# A minibinder against enterochelin esterase

The surface covered by this binder lay on two neighbouring parts of enterochelin esterase from the Terrabacteria group: an exposed strand near the start of the chain, and a helix with its trailing loop near the end. The 68-residue minibinder paired its first strand with the target's strand and laid its sheet over the helix.

Target sequence, possibly one domain of the enzyme: MITPMLRPDLWGGLATHAGDALFETCYLLEFPASVRALRDHYNGSFEKFWEDFRSRPAMSKASDMPLINDWCMAACYSTDEDGTVQLPYDTRTGELRPEIWERWLRWDPVRMVPAHAEGLRSLKAIYIDAGNRDQFYLDLGAEAFKRELEKIGVKDIFFELFDGTHSAIEYRYPLSLKYLAERLSPR

Starting binder: SDDYAKAAIESSDGFAIVIIYDDDDDDDDDDDDDDDYLIIEVYIFDRFGNTYYYEYRFKNGDLTLLKS

Predicted starting complex, target first:
């Protein structure tokens, strides 16, 4: 969702399948579980998790995915200029670090819509879908993004909440490709 | 040709660039041809740094994979 907003001169259309939106529901709710995993397995230290993870050839522990997800998102949203990756929560207490969390929220597509309204209005094709049982609540994020588009007058949107989770949704991609082709044909 | 459309497909797990254009047909002097179709090029970049390429023909609402 973010790329066409940043460079509307480069893009005629946008499609999203379970894209991250409404960070309060898709990210924030996961942080307490990450903190518990650090407490239970790594003495409250993300650095110890990172050392352990790097020493293994694969993601072999159940807590690996949530912690790696947190780090990957922090690398995207809250890396300092010197390359230091910041987490939006205290790794020992689970308390939100509001100065870091606010940096994440700047990248939330739901919040980016008003500042990018002209570029979004210029798109000829917008396709949004998400699974109605998505474990990251990306059905809710998709609805929130659609509502923000409607607020700025963008109403010609394909939108579907299909019967599914976050997993095994690749079968959806031909549907968005067909939609984009029909809407963006040069003729 | 310069006549193409570009779109982004985004998800939690990756990103795709989609390029859509008419097939370049230099023999259009004979306008009886009803085989109008689009070429769709898809460049996929996943969260792990892998890249993939797919090419489709889009005709009459149908996608046909040409290359992968």
């Amino acid at each position: 969702m973010i790329t066409p907003m940043l460079r509307p001169d480069l893009w005629g259309g946008l499609a999203t399948h379970a894209g991250d939106a409404l960070f309060e529901t898709c990210y924030l709710l996961e942080f307490p579980a990450s903190v518990r995993a650090l407490r239970d397995h790594y003495n409250g230290s993300f650095e110890k998790f990172w050392e352990d993870f790097r020493s293994r050839p694969a993601m072999s522990k159940a807590s690996d995915m949530p912690l790696i997800n947190d780090w990957c998102m922090a690398a995207c949203y809250s890396t300092d200029e010197d390359g230091t990756v910041q987490l939006p929560y205290d790794t020992r207490t689970g308390e939100l670090r509001p100065e870091i969390w606010e940096r994440w929220l700047r990248w939330d597509p739901v919040r980016m819509v008003p500042a990018h309204a002209e570029g979004l209005r210029s798109l000829k094709a917008i396709y949004i879908d998400a699974g109605n049982r998505d474990q990251f609540y990306l059905d809710l994020g998709a609805e929130a993004f659609k509502r923000e588009l409607e607020k700025i007058g963008v109403k010609d949107i394909f939108f579907e909440l299909f019967d599914g989770t976050h997993s095994a949704i690749e079968y959806r991609y031909p549907l968005s490709l067909k939609y984009l082709a029909e809407r963006l044909s040069p003729r | 040709s310069d006549d193409y459309a570009k779109a982004a497909i985004e998800s939690s797990d990756g990103f795709a660039i989609v390029i859509i254009y008419d097939d370049d047909d230099d023999d259009d002097d004979d306008d009886d041809d009803d085989d109008d179709y689009l070429i769709i090029e898809v460049y996929i970049f996943d969260r792990f740094g892998n890249t993939y390429y797919y090419e489709y023909r889009f005709k009459n609402g149908d996608l046909t994979l040409l290359k992968s």

All structures and effects on binding came from computation, and none from measurement. Each trial made two changes to the baseline, the best design up to that point.

## The paired strand and the sheet behind it

Trial 1 changed alanine 8 to phenylalanine and serine 11 to threonine, and was predicted to be neutral. Both sat in the binder's first strand. Phe8 kept alanine's backbone hydrogen bonds to target Gly13 and Ala15 and its contact with Pro4 and Trp11, and also reached Thr3. Thr11 settled against target Tyr173, which serine had only grazed. Binder Glu10 meanwhile shifted from the target's first residues toward Thr16, so gains and losses may have cancelled. The baseline stayed.

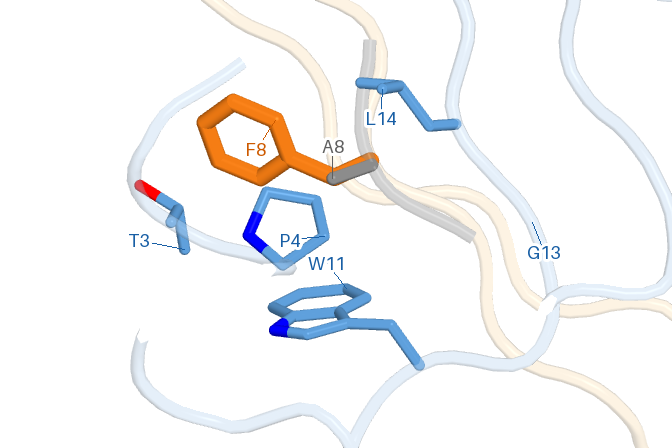
Alanine 8 to phenylalanine near target Thr3, Pro4 and Trp11, with the old side chain gray, the new one orange and target residues blue. These views use one predicted model apiece and draw its polar contacts as dashes; only those that persist from model to model count as bonds in the text.

With glutamate 10 to proline and valine 42 to proline, trial 2 was expected to be a far weaker binder and was dropped. No reliable complex emerged. Binder Glu10 had formed backbone hydrogen bonds with target Ala15 and His17, and Val42, in the third strand, had rested on target Leu177. Proline lacks a backbone NH, so either change could have disrupted strand pairing.

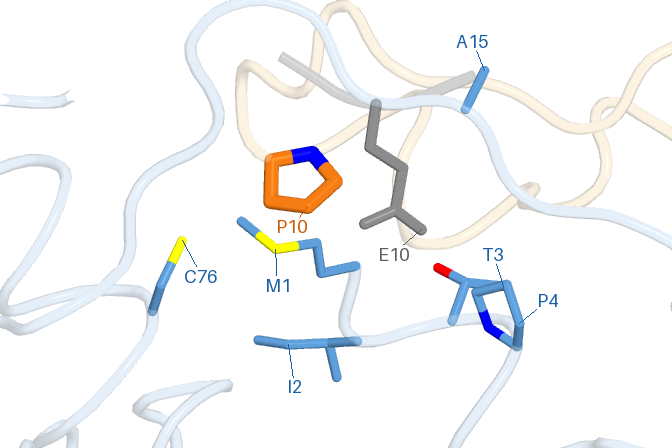
Glutamate 10 to proline, overlaid on the earlier design's pose, near target Met1, Thr3 and Ala15.

Predicted affinity fell sharply in trial 3, alanine 7 to serine with glycine 61 to tyrosine, and both were discarded. The binder could not be placed with confidence. Its Ala7 had nestled against target Gly13 and Leu180, a mostly nonpolar spot where a hydroxyl might lack a partner. Gly61, in a loop that skimmed target Lys178, may have needed glycine's flexibility.

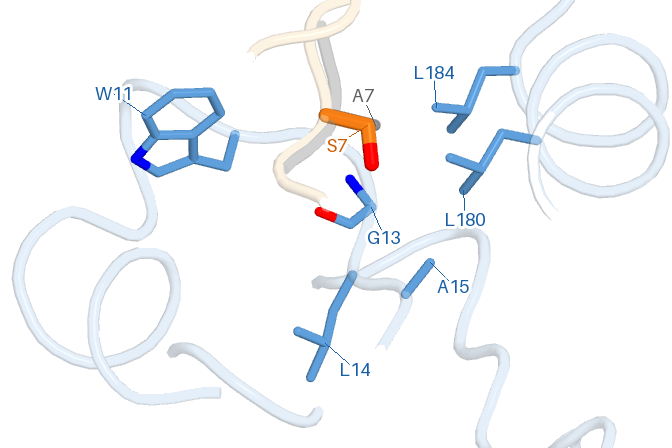
Alanine 7 to serine among target Trp11, Gly13, Leu180 and Leu184.

Trial 4, phenylalanine 15 to valine and valine 18 to phenylalanine, gave a much poorer predicted binder and was not kept. Its position on the target was uncertain. In the binder's second strand, Phe15 had made no lasting target contact, while Val18 had met target Leu177. A ring at 18 may have crowded the helix, or losing one at 15 may have unsettled the binder's fold.

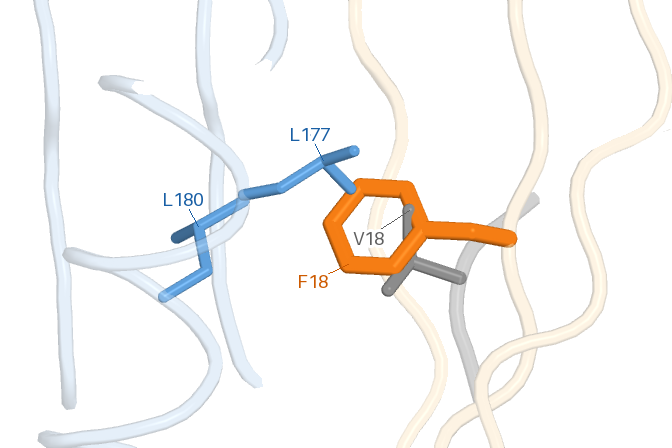
Valine 18 to phenylalanine beside target Leu177 and Leu180.

Aspartate 22 to serine and leucine 63 to tryptophan, in trial 5, were together predicted to be strongly deleterious and were set aside. Again there was no dependable binding arrangement. Binder Asp22, in the second strand, had only brushed the target's tail, but Leu63, in the fifth, had fitted against target Pro174, Leu177 and Lys178. Tryptophan was plausibly too bulky there.

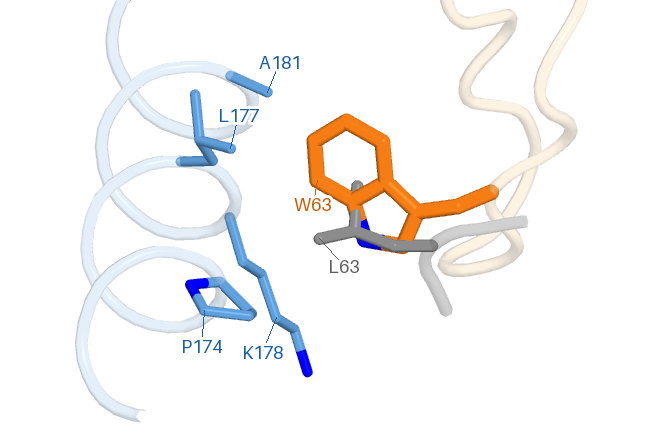
Leucine 63 to tryptophan near target Pro174, Leu177, Lys178 and Ala181.

In trial 6, alanine 7 to glycine and serine 12 to threonine lowered predicted affinity, leaving the baseline in place. Without its methyl group, binder position 7 scarcely reached target Gly13 and Leu180. In the following loop, Thr12 touched target His166 but lost serine's hydrogen bonds to Asp20 and the Ala18 backbone. Binder Asp13 also came close to target Glu170, a possible source of repulsion.

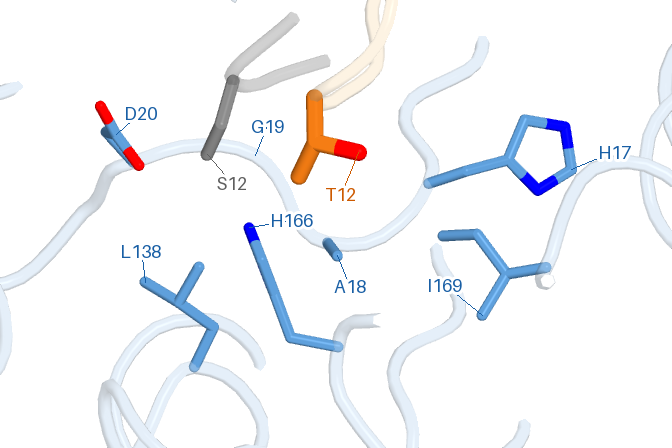
Serine 12 to threonine near target Ala18, Asp20 and His166.

## The end of the target helix and the strand beside it

Trial 7 combined leucine 38 to phenylalanine with valine 42 to methionine; it was expected to be a weaker binder and was rejected. In the binder's third strand, Leu38 had touched target Ala181 and Ser185. Phe38 kept Ser185 and reached Pro186 and Arg187 but left Ala181, as did binder Ile40. Met42 still met target Leu177. The larger side chains may have eased the sheet away from the helix.

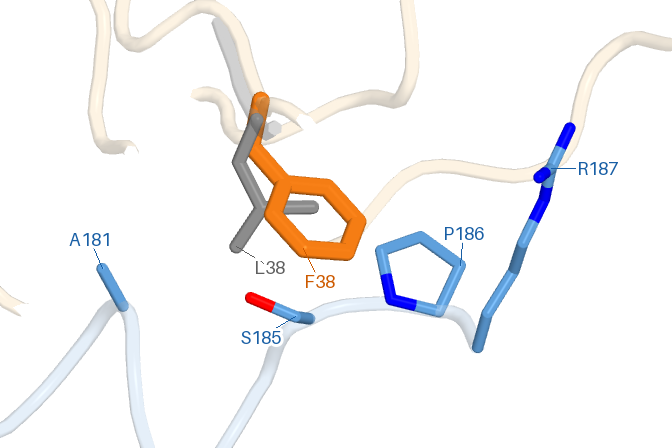
Leucine 38 to phenylalanine near target Ala181, Ser185, Pro186 and Arg187.

Alanine 8 to glutamine and tyrosine 56 to glutamine made trial 8 a poorer predicted binder, and neither was kept. Binder Gln8 preserved alanine's contacts, but Gln56, in the fourth strand, hardly reached the target Leu177 that tyrosine had covered. Losing that nonpolar contact was one plausible cost. Binder Glu10 also lost hydrogen bonds to target Thr3 and Thr16.

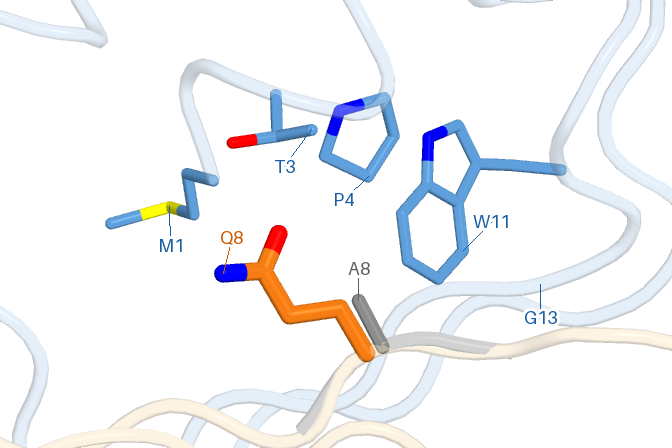
Alanine 8 to glutamine near target Thr3, Pro4 and Trp11.

Trial 9 changed alanine 5 to tyrosine and isoleucine 17 to tyrosine, a pair predicted to be deleterious and not adopted. In the binder's first strand, Tyr5 retained target Leu184, added Pro186 and hydrogen-bonded to Lys124. Tyr17, in the second, touched target Trp11 as isoleucine had. However, binder Ile20 and Ile40 both lost target Ala181, suggesting that the extra reach came at the expense of the fit over the helix.

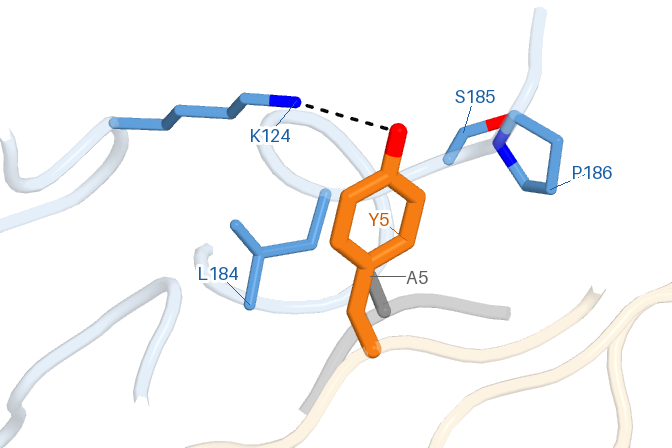
Alanine 5 to tyrosine near target Lys124, Leu184 and Pro186.

Predicted affinity held level in trial 10, glutamate 10 to aspartate with aspartate 22 to asparagine, so the baseline stood. The shorter binder Asp10 gave up hydrogen bonds to target Ile2, Thr3 and Thr16 but kept one to Met1, along with the backbone pairing to Ala15 and His17. Asn22 gained contact with target Arg187. Glutamate's full reach seemed dispensable, at least in this combination.

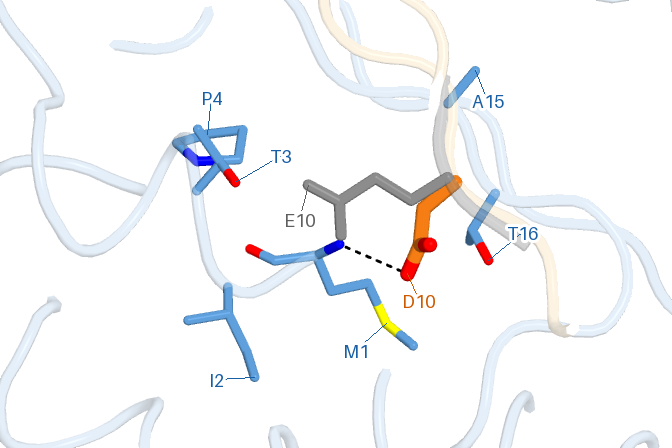
Glutamate 10 to aspartate near target Met1, Thr3, Ala15 and Thr16.

For trial 11, leucine 38 to tyrosine and isoleucine 40 to valine, predicted affinity fell, and the changes were dropped. Like phenylalanine, binder Tyr38 left target Ala181 for the tail, here hydrogen-bonding to the Pro186 backbone. Val40, in the same strand, exchanged Ala181 for Leu177. Binder Ile9, Ile20 and Phe58 also lost helix contacts, consistent with a looser fit.

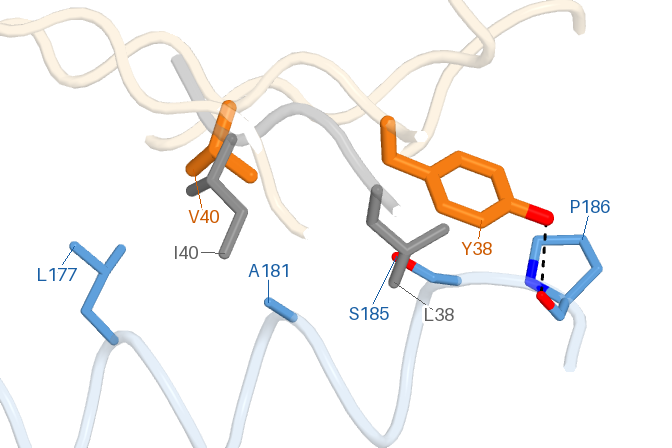
Leucine 38 to tyrosine and isoleucine 40 to valine near target Leu177, Ala181, Ser185 and Pro186.

Trial 12, serine 12 to proline and leucine 38 to lysine, was expected to be a stronger binder and became the baseline. Binder Pro12 traded serine's hydrogen bonds for nonpolar contact with target Ala18, His166 and Ile169, and may have stiffened its loop. Lys38 hydrogen-bonded to target Ser185 and the backbone of Ala181, Glu182 and Leu184. A helix's C-terminal end exposes carbonyl oxygens that suit lysine's positive amine, which leucine and the aromatic residues lacked. Either change, or both, could have supplied the gain.

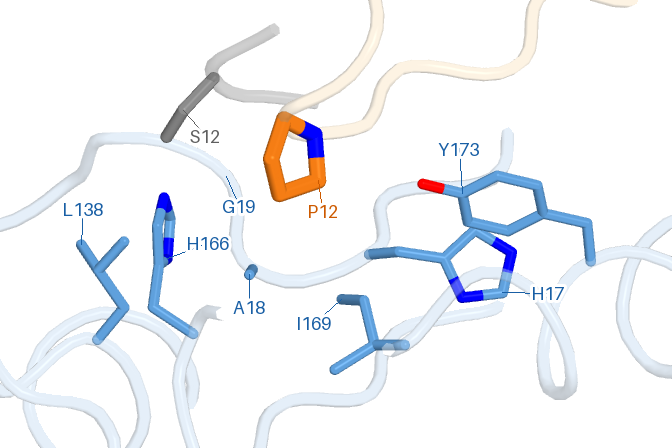
Serine 12 to proline near target Ala18, His166 and Ile169.

## The first strand, its flanking loops and the Leu177 patch

Glutamate 10 to methionine and leucine 63 to glutamate were predicted to be deleterious together in trial 13, and were not carried forward. Binder Met10 kept the strand pairing but lost glutamate's hydrogen bond to target Thr16. Glu63 lost target Leu177 and only grazed Lys178. Despite the opposite charge nearby, a carboxylate apparently made a poor substitute for leucine's nonpolar surface.

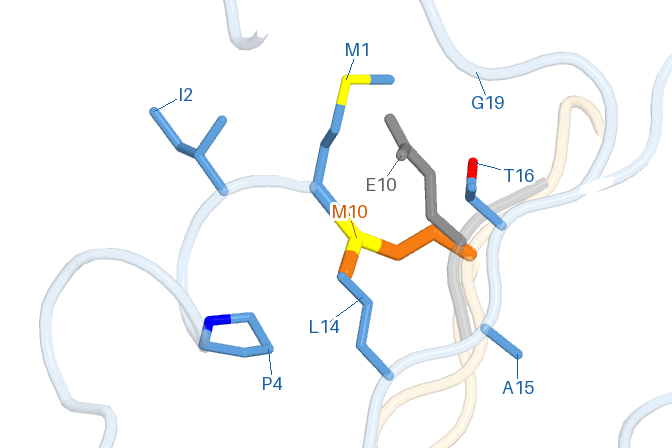
Glutamate 10 to methionine near target Met1, Ala15 and Thr16.

Predicted affinity rose in trial 14, with alanine 5 to valine and alanine 8 to phenylalanine, and this design became the baseline. Binder Val5 extended alanine's contact with target Leu184 and Ser185 to Pro186, which binder Asp3 now touched too. Phe8 added target Thr3 while keeping Trp11 and the backbone pairing. Both seemed to fill space with nonpolar surface. Phe8 had appeared in the neutral first trial, but with a different partner and baseline, so the credit could not be divided.

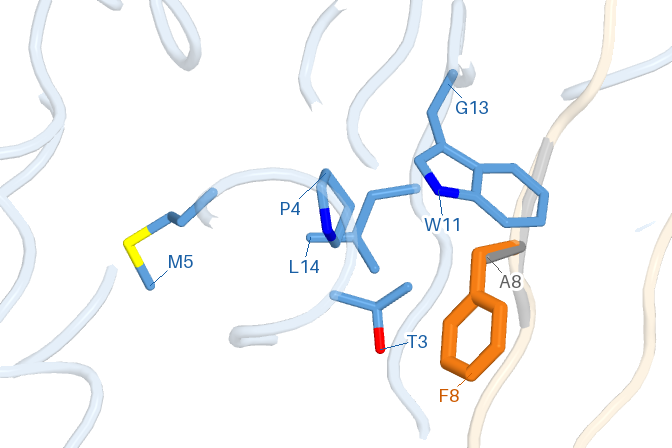
Alanine 8 to phenylalanine near target Thr3, Pro4 and Trp11.

Trial 15 changed proline 12 to serine and glycine 61 to lysine, gave a poorer predicted binder and was discarded. Binder Ser12 kept target His166 but lost Ala18 and Ile169, while its neighbours Ser11 and Asp13 lost contacts with target His17 and Tyr173, respectively. Lys61 merely skimmed target Lys178 and Glu182. This fitted the idea that proline organized its loop, although Lys61 could have shared the blame.

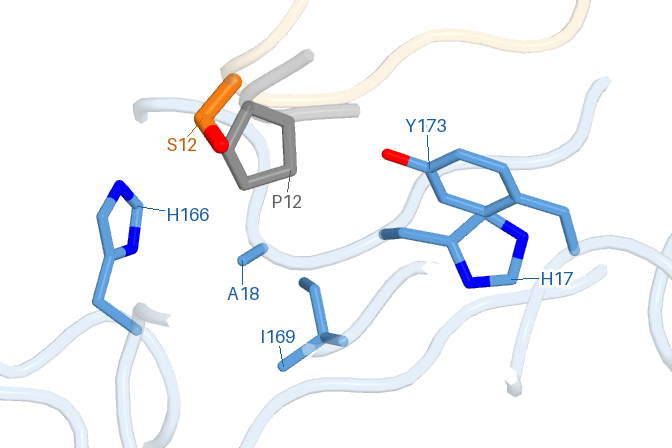
Proline 12 to serine near target Ala18, His166, Ile169 and Tyr173.

With tyrosine 4 to arginine and isoleucine 17 to proline, predicted affinity fell steeply in trial 16, and the baseline remained. Binder position 4, in a loop, stayed marginal to target Pro186, and Pro17 still touched target Trp11. Binder Asp3 and Asp22 lost Pro186, and Lys6 lost target Leu10. These modest shifts did not explain so large a fall; proline may have distorted the second strand.

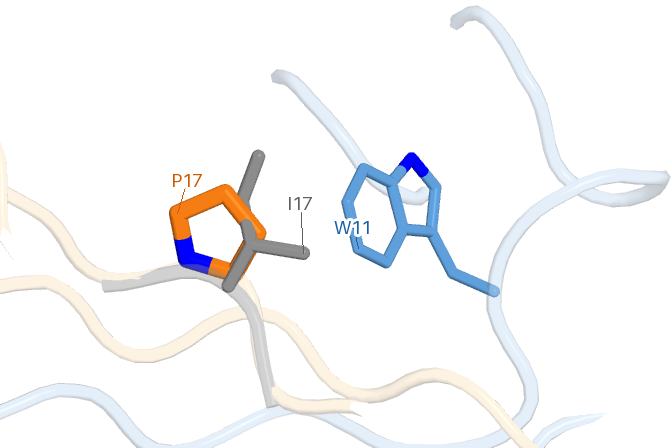
Isoleucine 17 to proline beside target Trp11.

Trial 17 paired glutamate 10 to methionine with valine 18 to alanine; it was expected to be a weaker binder and was not retained. Binder Met10 preserved the backbone pairing but lost hydrogen bonds to target Met1 and Thr16. Ala18 was too short for firm contact with target Leu177. Binder Phe8, Ile20 and Phe58 gained contacts, apparently without making up the difference.

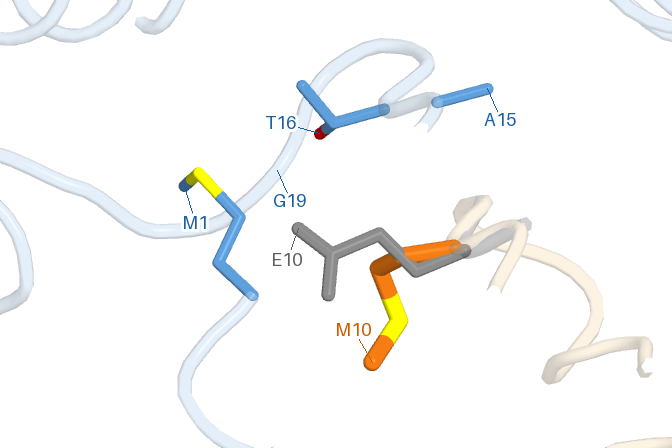
Glutamate 10 to methionine near target Met1, Ala15 and Thr16.

Valine 5 to isoleucine and tyrosine 56 to methionine, in trial 18, were predicted to be neutral, and the baseline was kept. Binder Ile5 held valine's contacts and added target Gly12. Met56 maintained contact with target Leu177, unlike the earlier glutamine, suggesting that nonpolar surface mattered more there than a ring.

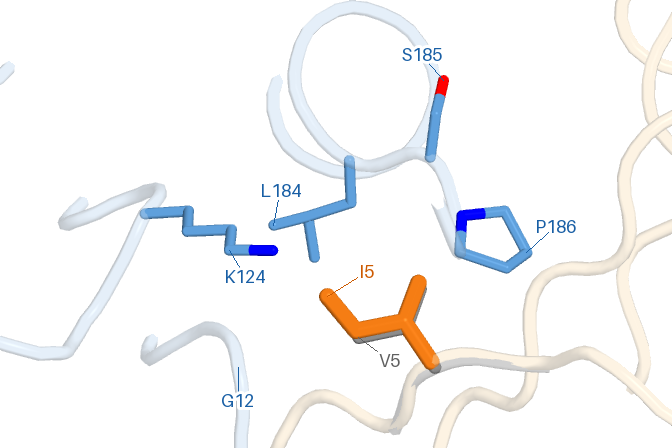
Valine 5 to isoleucine near target Gly12, Leu184, Ser185 and Pro186.

## The whole interface

The best design came from trial 14 and carried alanine 5 to valine, alanine 8 to phenylalanine, serine 12 to proline and leucine 38 to lysine. It was a far better predicted binder than the start, with a confidently modelled interface.

Final binder: SDDYVKAFIESPDGFAIVIIYDDDDDDDDDDDDDDDYKIIEVYIFDRFGNTYYYEYRFKNGDLTLLKS

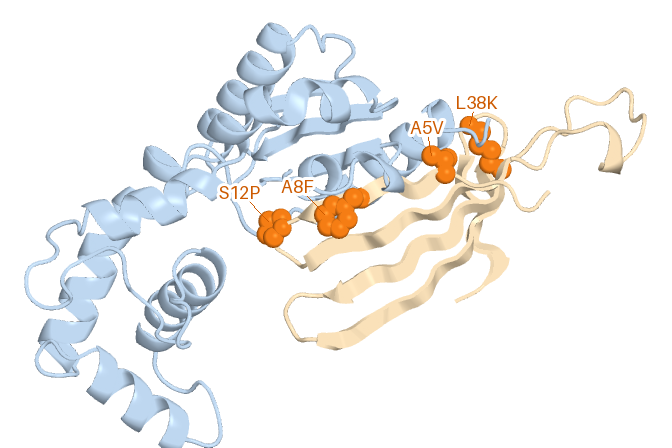
The final complex, with the target pale blue, the binder pale orange and side chains that differ from the start as orange spheres.

Because changes came in pairs, preferences at single positions remained inferences. The predictions favored an unbroken first strand, with binder Lys6, Phe8 and Glu10 paired by their backbones to the target between Gly12 and His17. Along it they favored valine or isoleucine at 5 against target Leu184 and Pro186, alanine at 7 against Leu180, and an acidic residue at 10, with room for phenylalanine at 8 beside Trp11. Proline suited loop position 12, against target Ala18, His166 and Ile169.

Over the helix, the predictions favored nonpolar side chains of matching size: binder Val18, Val42, Leu63 and tyrosine or methionine at 56 around target Leu177, with Ile40 and Phe58 on Ala181. At the helix end they favored lysine at binder position 38. They argued against proline within strands, aromatic rings at 18, 38 or 63, replacing Gly61, and trimming or adding polarity to the side chains that covered target Leu177 and Leu180.